Q: The target is a DUF7674 domain-containing protein from Erysipelotrichaceae.

Target sequence: MYDYGKAITILITRFPSLGIIYNIEEDFYEGLPYVFYEQVFTTYIINKAKEYNESKLSDIFDFVEDMLENGDDDTKNLIEVAVIESLFLDSQYTWDDESLTKFYGKLTKTSFQNCV

Starting nanobody: QVQLQESGGGLVQPGGSLRLSCAASGFTVSNFLMSWVRQAPGEGREWVSDIGLGDGNTYYADSVKGRFTIARDNVKNTLYLLMDSLKSDDTAVYYCARYGGRRDGDGGKTYWGQGTQVTVSS

Folding the sequences together gives this model.
Amino acid sequence: MYDYGKAITILITRFPSLGIIYNIEEDFYEGLPYVFYEQVFTTYIINKAKEYNESKLSDIFDFVEDMLENGDDDTKNLIEVAVIESLFLDSQYTWDDESLTKFYGKLTKTSFQNCV
Amino acid sequence: QVQLQESGGGLVQPGGSLRLSCAASGFTVSNFLMSWVRQAPGEGREWVSDIGLGDGNTYYADSVKGRFTIARDNVKNTLYLLMDSLKSDDTAVYYCARYGGRRDGDGGKTYWGQGTQVTVSS
């Protein structure tokens, strides 16, 4: 079970390049996983999409699905609100746009569809 | 309209206690993760505490653990921060925050209150 209190540590352990951003800003993101996931992780996802880095996108959405499947309720809300809703509201990505949605797991697809 | 209104701040001596309130309107507080964040003059913001959805798991910064208690009253739709054993380092403006939700029209947008001043001074 992924614990919401560890959400930033979980993310930067899985994607170490994001740990550099966390540390450059010192304590800015400490205790604020919604800000970190919404601003930093979502930007990372969009950049990998712009690079057509399908291997990394697959890894990213495997992680997103794992957090939805195995996270506590507060972790699930973090992923749905800070990541999935943010991607839905980006004008480049809609639920019928396969550039990202082809990498979505079943829980991620359901959450994305519920944004409508 | 989502609105958050903090109150209950004031001047208190070290070792004293205060209870902060955050009256919420336009949404049900138990459906969102709610936070207290503080900011001292000339410093960055510092996260204080969260209360989670549903059953209301609580989370605390190390600097306040054991001294502060976050709570909510679902009947009054109000978030509280109970502060005991106050220290001069606790002097700050305290804000409550609601992280974004699916049906609020702002898509993931965080809402902040106007803040309430807490001053711990001998």

A: All structures and binding effects discussed here come from computation, not measurement.

Q: Numbering each chain sequentially, what happens when the nanobody takes L53P in CDR2 and D106E in CDR3?

A: The pair is predicted to diminish binding, so the starting design remains the template. L53 rests against target N77 and hydrogen-bonds to target D74 through its backbone, while D106 has no consistent partner. The mutant cannot be placed reliably on the target. Proline may distort CDR2, but the two effects cannot be separated.

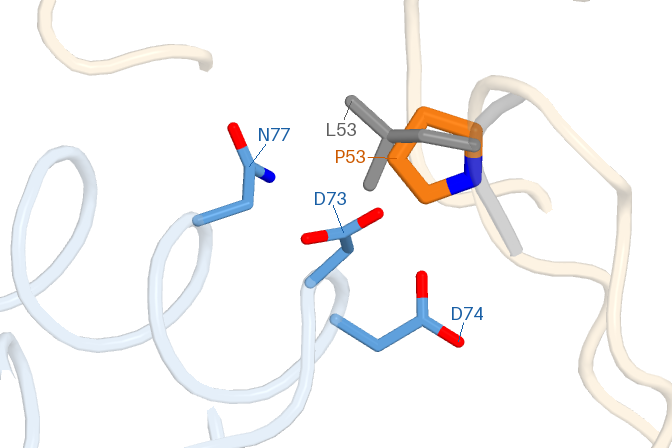
L53P overlaid on the template's pose, with the old side chain gray, the new one orange, and target D73, D74 and N77 blue. The close-ups each come from a single predicted structure, whose polar contacts are dashed; some don't hold up in repeat predictions, and the text doesn't count them.

Q: What about L53F alone?

A: Predicted affinity is lower. Leucine's contacts with target D74 and N77 give way to an uncertain pose. Phenylalanine is also hydrophobic, but its rigid ring may fit this polar patch poorly.

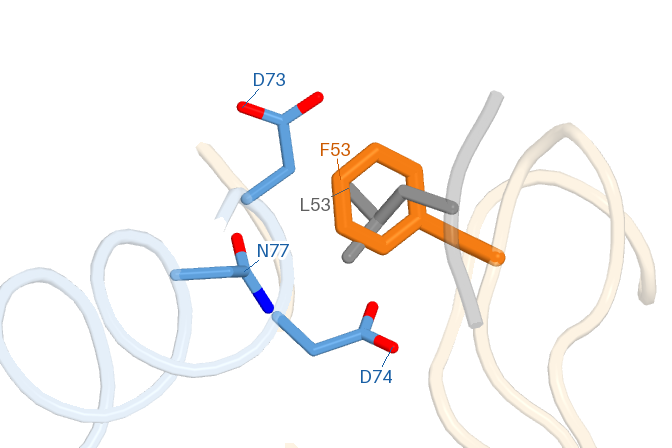
L53F beside target D73, D74 and N77.

Q: How does R102G in CDR3 fare?

A: It is predicted to destabilize the complex. Glycine removes the side chain that forms a salt bridge with target E80, and no clear binding mode emerges. That charge pair may help anchor the loop in this template.

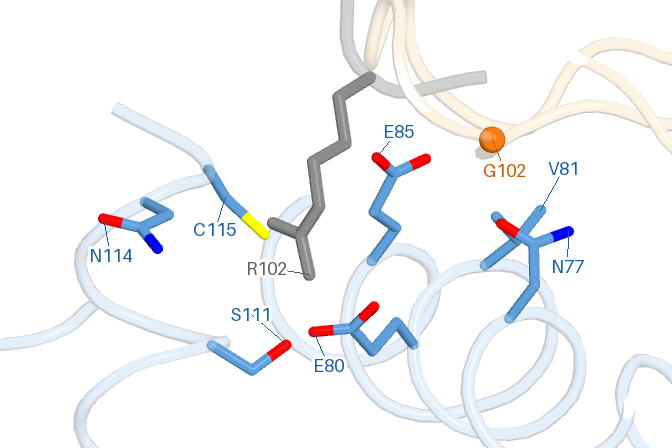
R102G overlaid on the template's pose, near target E80, V81 and E85.

Q: And R102W?

A: This mutant is predicted to bind more weakly. Tryptophan offers a broad surface but no charge for target E80, and the pose is again unresolved. Bulk apparently cannot replace arginine here.

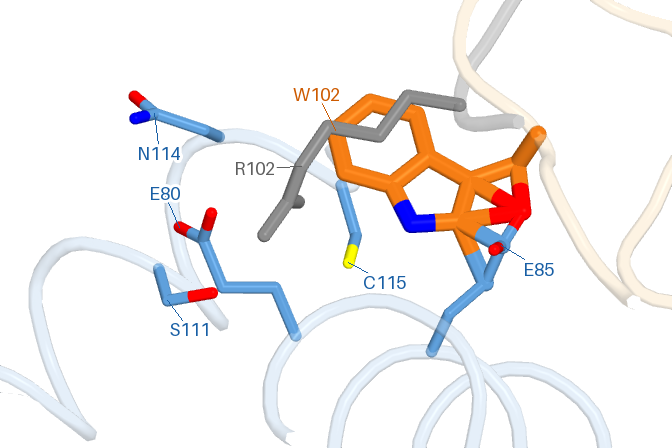
R102W with target E80, E85 and S111.

Q: What does G107D do, further along CDR3?

A: It is predicted to be neutral, and the template is unchanged. Glycine only grazes target E85 and L89, and aspartate finds no lasting contact, so little seems to be lost or gained.

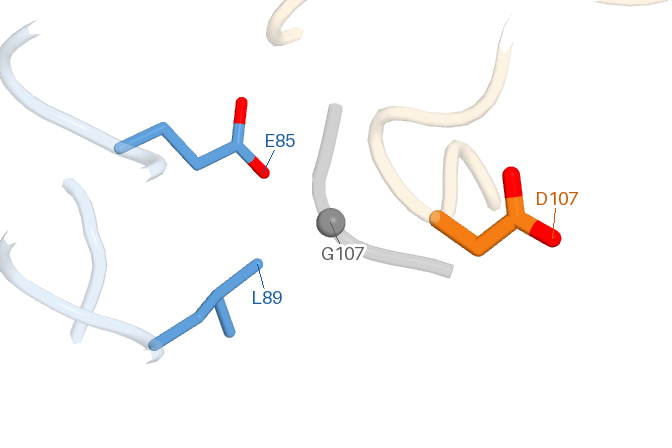
G107D with target E85 and L89.

Q: And G107N?

A: It is predicted to boost binding greatly, and this mutant becomes the template. Asparagine merely brushes target E85, while binder R102 gains packing against target V81. The benefit may come indirectly through loop shape, since asparagine's own contacts do not explain it.

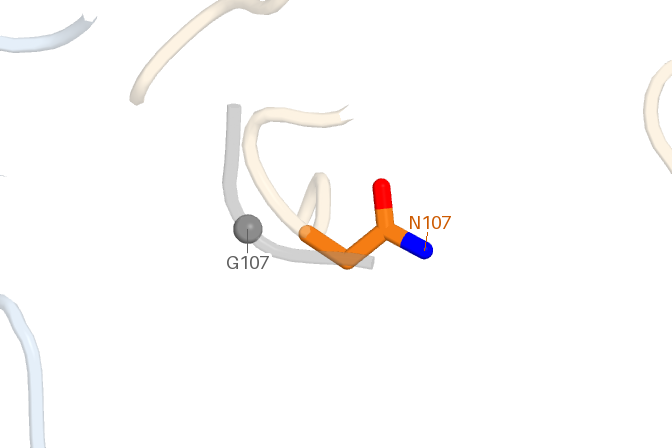
G107N, with the previous binder overlaid on the new pose.

Q: With N107 in place, what is the effect of G52N in CDR2?

A: Predicted affinity is much lower. Glycine lies just within reach of target D74, and with asparagine the nanobody finds no convincing placement. There may be no room for a side chain, or the backbone may need glycine's flexibility.

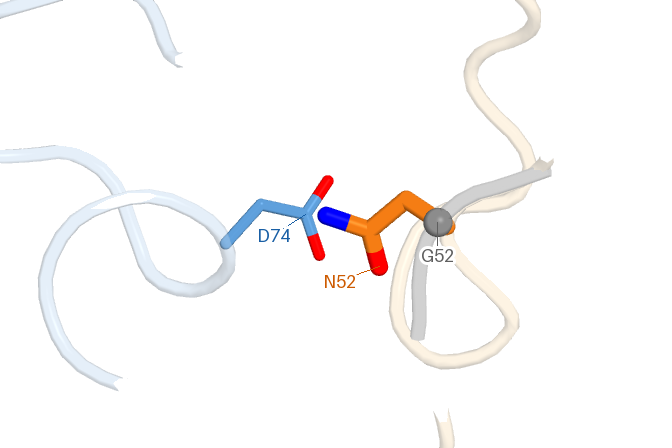
G52N overlaid on the template's pose, beside target D74.

Q: How about L33E in CDR1 with Y99F in CDR3?

A: Together they are predicted to be strongly deleterious. In the template, L33 lies against target Y4 and D74, and Y99 against target Y34; the mutant has no dependable pose. A carboxylate near D74 could be repelled, although losing the tyrosine hydroxyl may also matter.

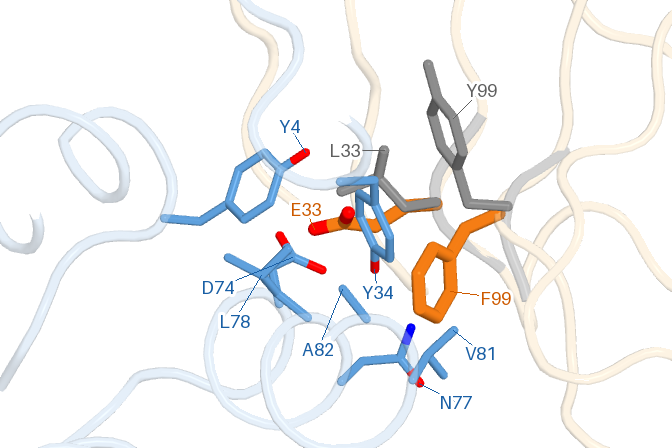
L33E and Y99F overlaid on the template's pose, near target Y4, Y34 and D74.

Q: What comes of L53K plus R102K?

A: The mutant is predicted to bind far more weakly. L53 contacts target D74 and N77. In this template R102 presses against target E80 and V81, hydrogen-bonds to E80 and S111, and forms a salt bridge with E85. With both lysines, the pose is uncertain. Lysine may fail to reproduce arginine's hydrogen bonds, but L53K could equally be responsible.

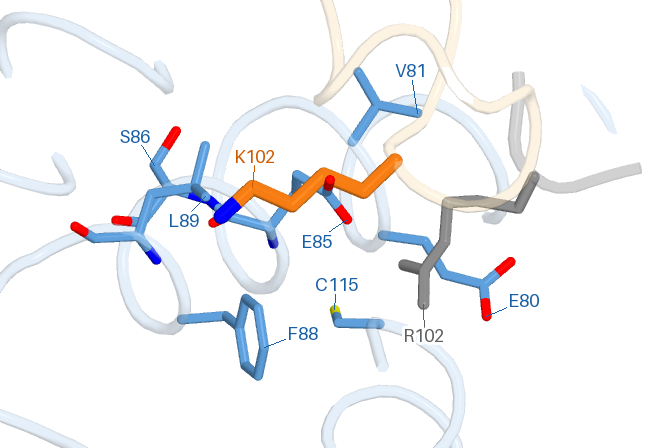
R102K overlaid on the template's pose, near target E80, V81 and E85.

Q: And Y99N with R102N?

A: This combination is predicted to stabilize the complex and joins N107 in the template. N99 still meets target Y34, while N102 gives up arginine's network and only skims target N77. The pose shifts: binder G100 loses its backbone hydrogen bond to N77, but framework V37 now packs against target F28 and L32, and framework R45 forms a salt bridge with target E25. These gains plausibly outweigh the losses.

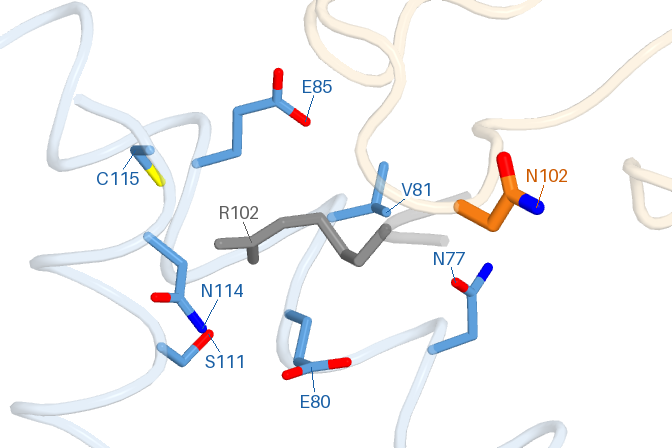
R102N with target N77, E80, V81 and E85.

Q: What does the reversion N107G do now?

A: Predicted affinity is higher, so glycine returns to the template. N107 touches target L89 and makes a backbone hydrogen bond to target E85, whereas glycine's backbone bonds to target S86. The preference at this position has reversed, perhaps because the shifted pose asks for a different loop shape.

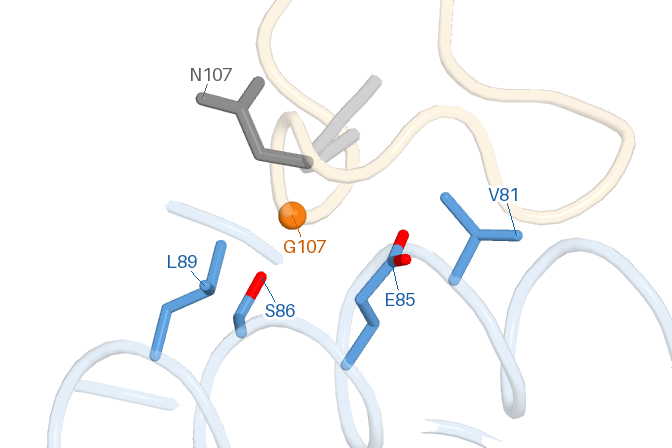
N107G with target E85, S86 and L89.

Q: And the reversion N102R?

A: It is predicted to be neutral, so N102 stays. Either residue makes only glancing contact with target N77. This mutant differs from the starting nanobody by Y99N alone, which points to that mutation as the main source of the predicted gain so far.

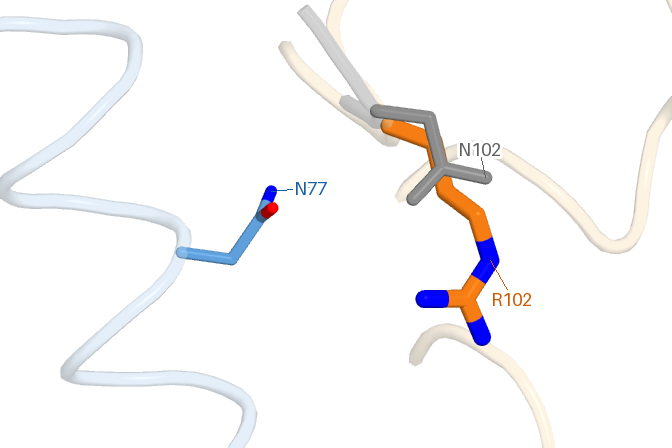
N102R beside target N77.

Q: What happens with Y59F in CDR2 and R103G in CDR3?

A: They are predicted to diminish binding. Y59 sits against target Y4 and G5, contacts that phenylalanine does not hold. R103 has a salt bridge to target E80 and hydrogen bonds to target S111, whereas glycine scarcely reaches V81 and E85. Binder L33, V37 and W47 also lose contacts, suggesting a wider loosening that cannot be assigned to either mutation alone.

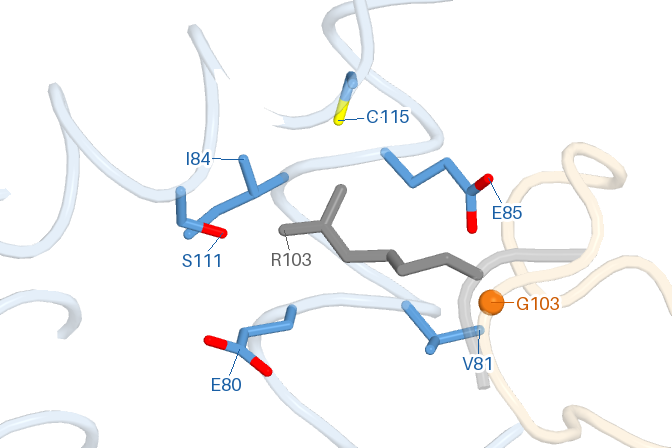
R103G with target E80, V81, E85 and S111.

Q: How does G100F in CDR3 do?

A: It is predicted to destabilize the complex severely. Glycine lightly touches target Y34, N77 and V81, and the mutant has no well-defined placement. A large ring probably cannot fit where the loop runs so close to the target.

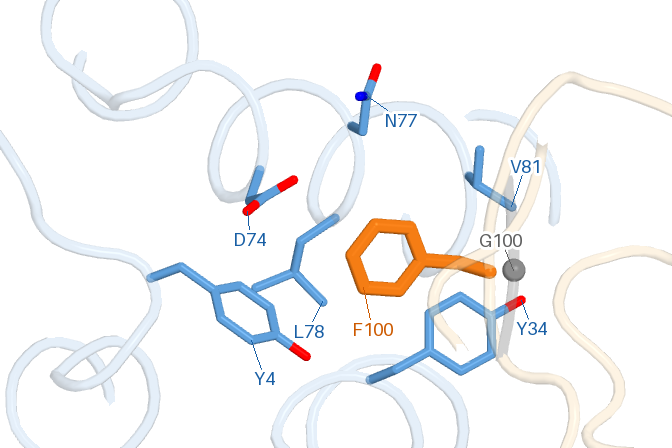
G100F among target Y34, N77 and V81.

Q: What about S35M in CDR1?

A: Predicted affinity is far lower. Serine makes marginal contact with target L32, and methionine leaves the binding mode unclear. As with binder G52 and G100, a residue with little contact may be useful because it is small.

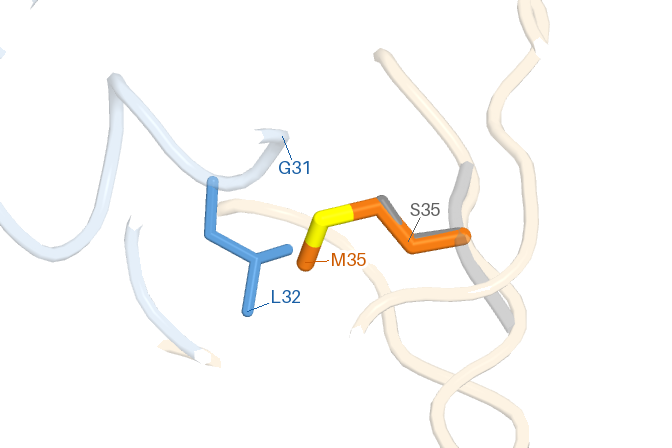
S35M overlaid on the template's pose, near target G31 and L32.

Q: And G105R with T110I, both in CDR3?

A: The pair is predicted to be highly deleterious. R105 keeps glycine's backbone hydrogen bond to target E85, but threonine's packing against target V35 dwindles to isoleucine's faint contact with Y34 and V35. Binder L33 trades target Y34 for D74, G100 regains its bond to target N77, and V37 loses target F28 and L32. Losing that hydrophobic packing may be the cost, whichever mutation causes it.

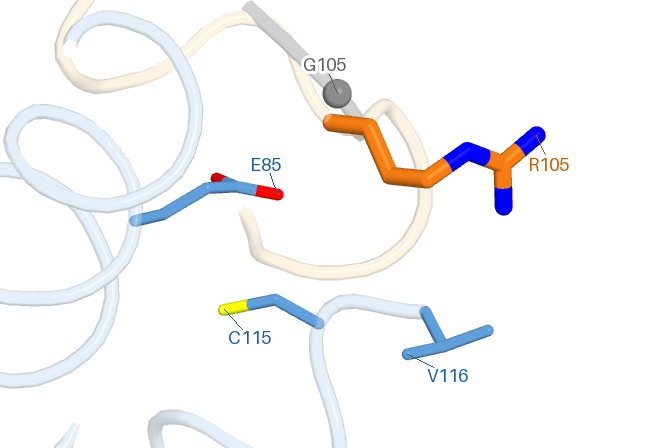
G105R with target E85, C115 and V116.

Q: What does R103L do?

A: Predicted affinity is about the same, and the template keeps arginine. Leucine gives up the salt bridge to target E80 and the hydrogen bonds to S111, leaning on target E85 instead. Packing can apparently compensate, so a positive charge seems dispensable here.

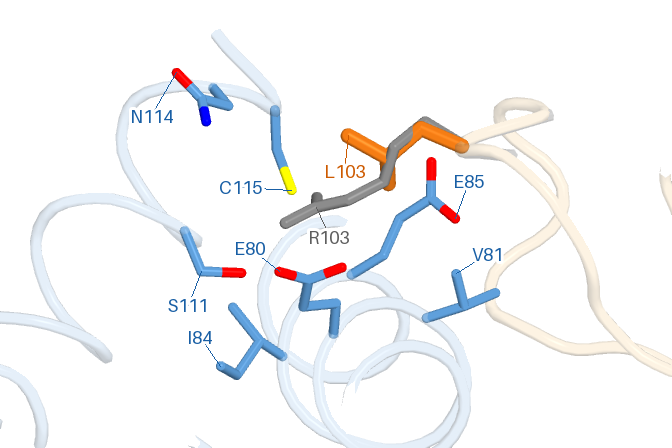
R103L with target E80, E85 and S111.

Q: And R103K?

A: This mutant is predicted to bind more tightly and becomes the template. Lysine keeps arginine's hydrogen bonds to target S111 and its packing against E80, though not the salt bridge, and adds packing against target E85 and C115. Its slimmer tip may fit this acidic site better.

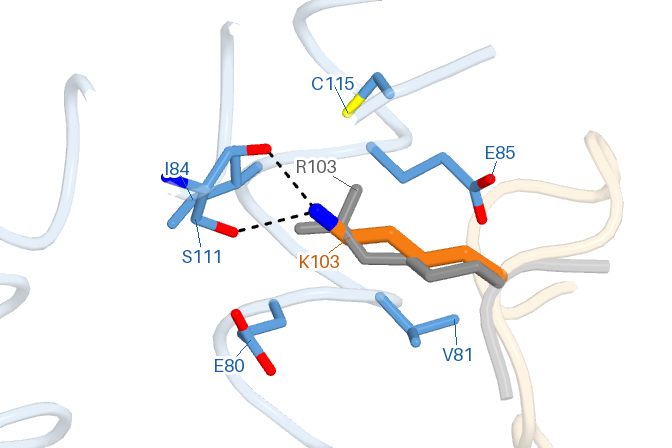
R103K with target E80, E85, S111 and C115.

Q: Which design is best overall?

A: The one carrying Y99N, R102N and R103K. Its predicted affinity is far higher than the starting nanobody's, and its interface is modelled with confidence.

Final sequence: QVQLQESGGGLVQPGGSLRLSCAASGFTVSNFLMSWVRQAPGEGREWVSDIGLGDGNTYYADSVKGRFTIARDNVKNTLYLLMDSLKSDDTAVYYCARNGGNKDGDGGKTYWGQGTQVTVSS

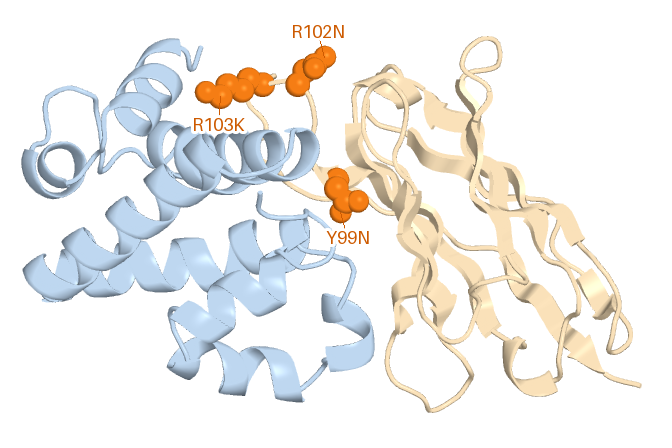
The final complex, with the target pale blue, the binder pale orange and the side chains that differ from the start as orange spheres.

Q: What does this target want from a binder?

A: The predictions favor an interface shared between framework and loops. In the framework, hydrophobic V37, W47 and W112 cover the patch around target F28 and L32, while positive R45 pairs with target E25. Binder L33 and Y59 supply nonpolar and aromatic packing around target Y4, and Y59 also hydrogen-bonds to target D74.

In CDR3, they favor a compact asparagine at 99 against target Y34, a lysine at 103 reaching target E80, E85, S111 and C115, and the retained threonine at 110 against target V35. Glycines at 101, 105 and 107 offer backbone hydrogen bonds to target N77, E85 and S86. Position 102 accepts asparagine or arginine once N99 is present.

The predictions argue against enlarging binder S35, G52 or G100, or replacing L53 with phenylalanine. Mutations at 33, 59, 105 and 110 warrant caution, though the evidence comes only from pairs. As position 107 shows, a preference found in one pose may reverse in another.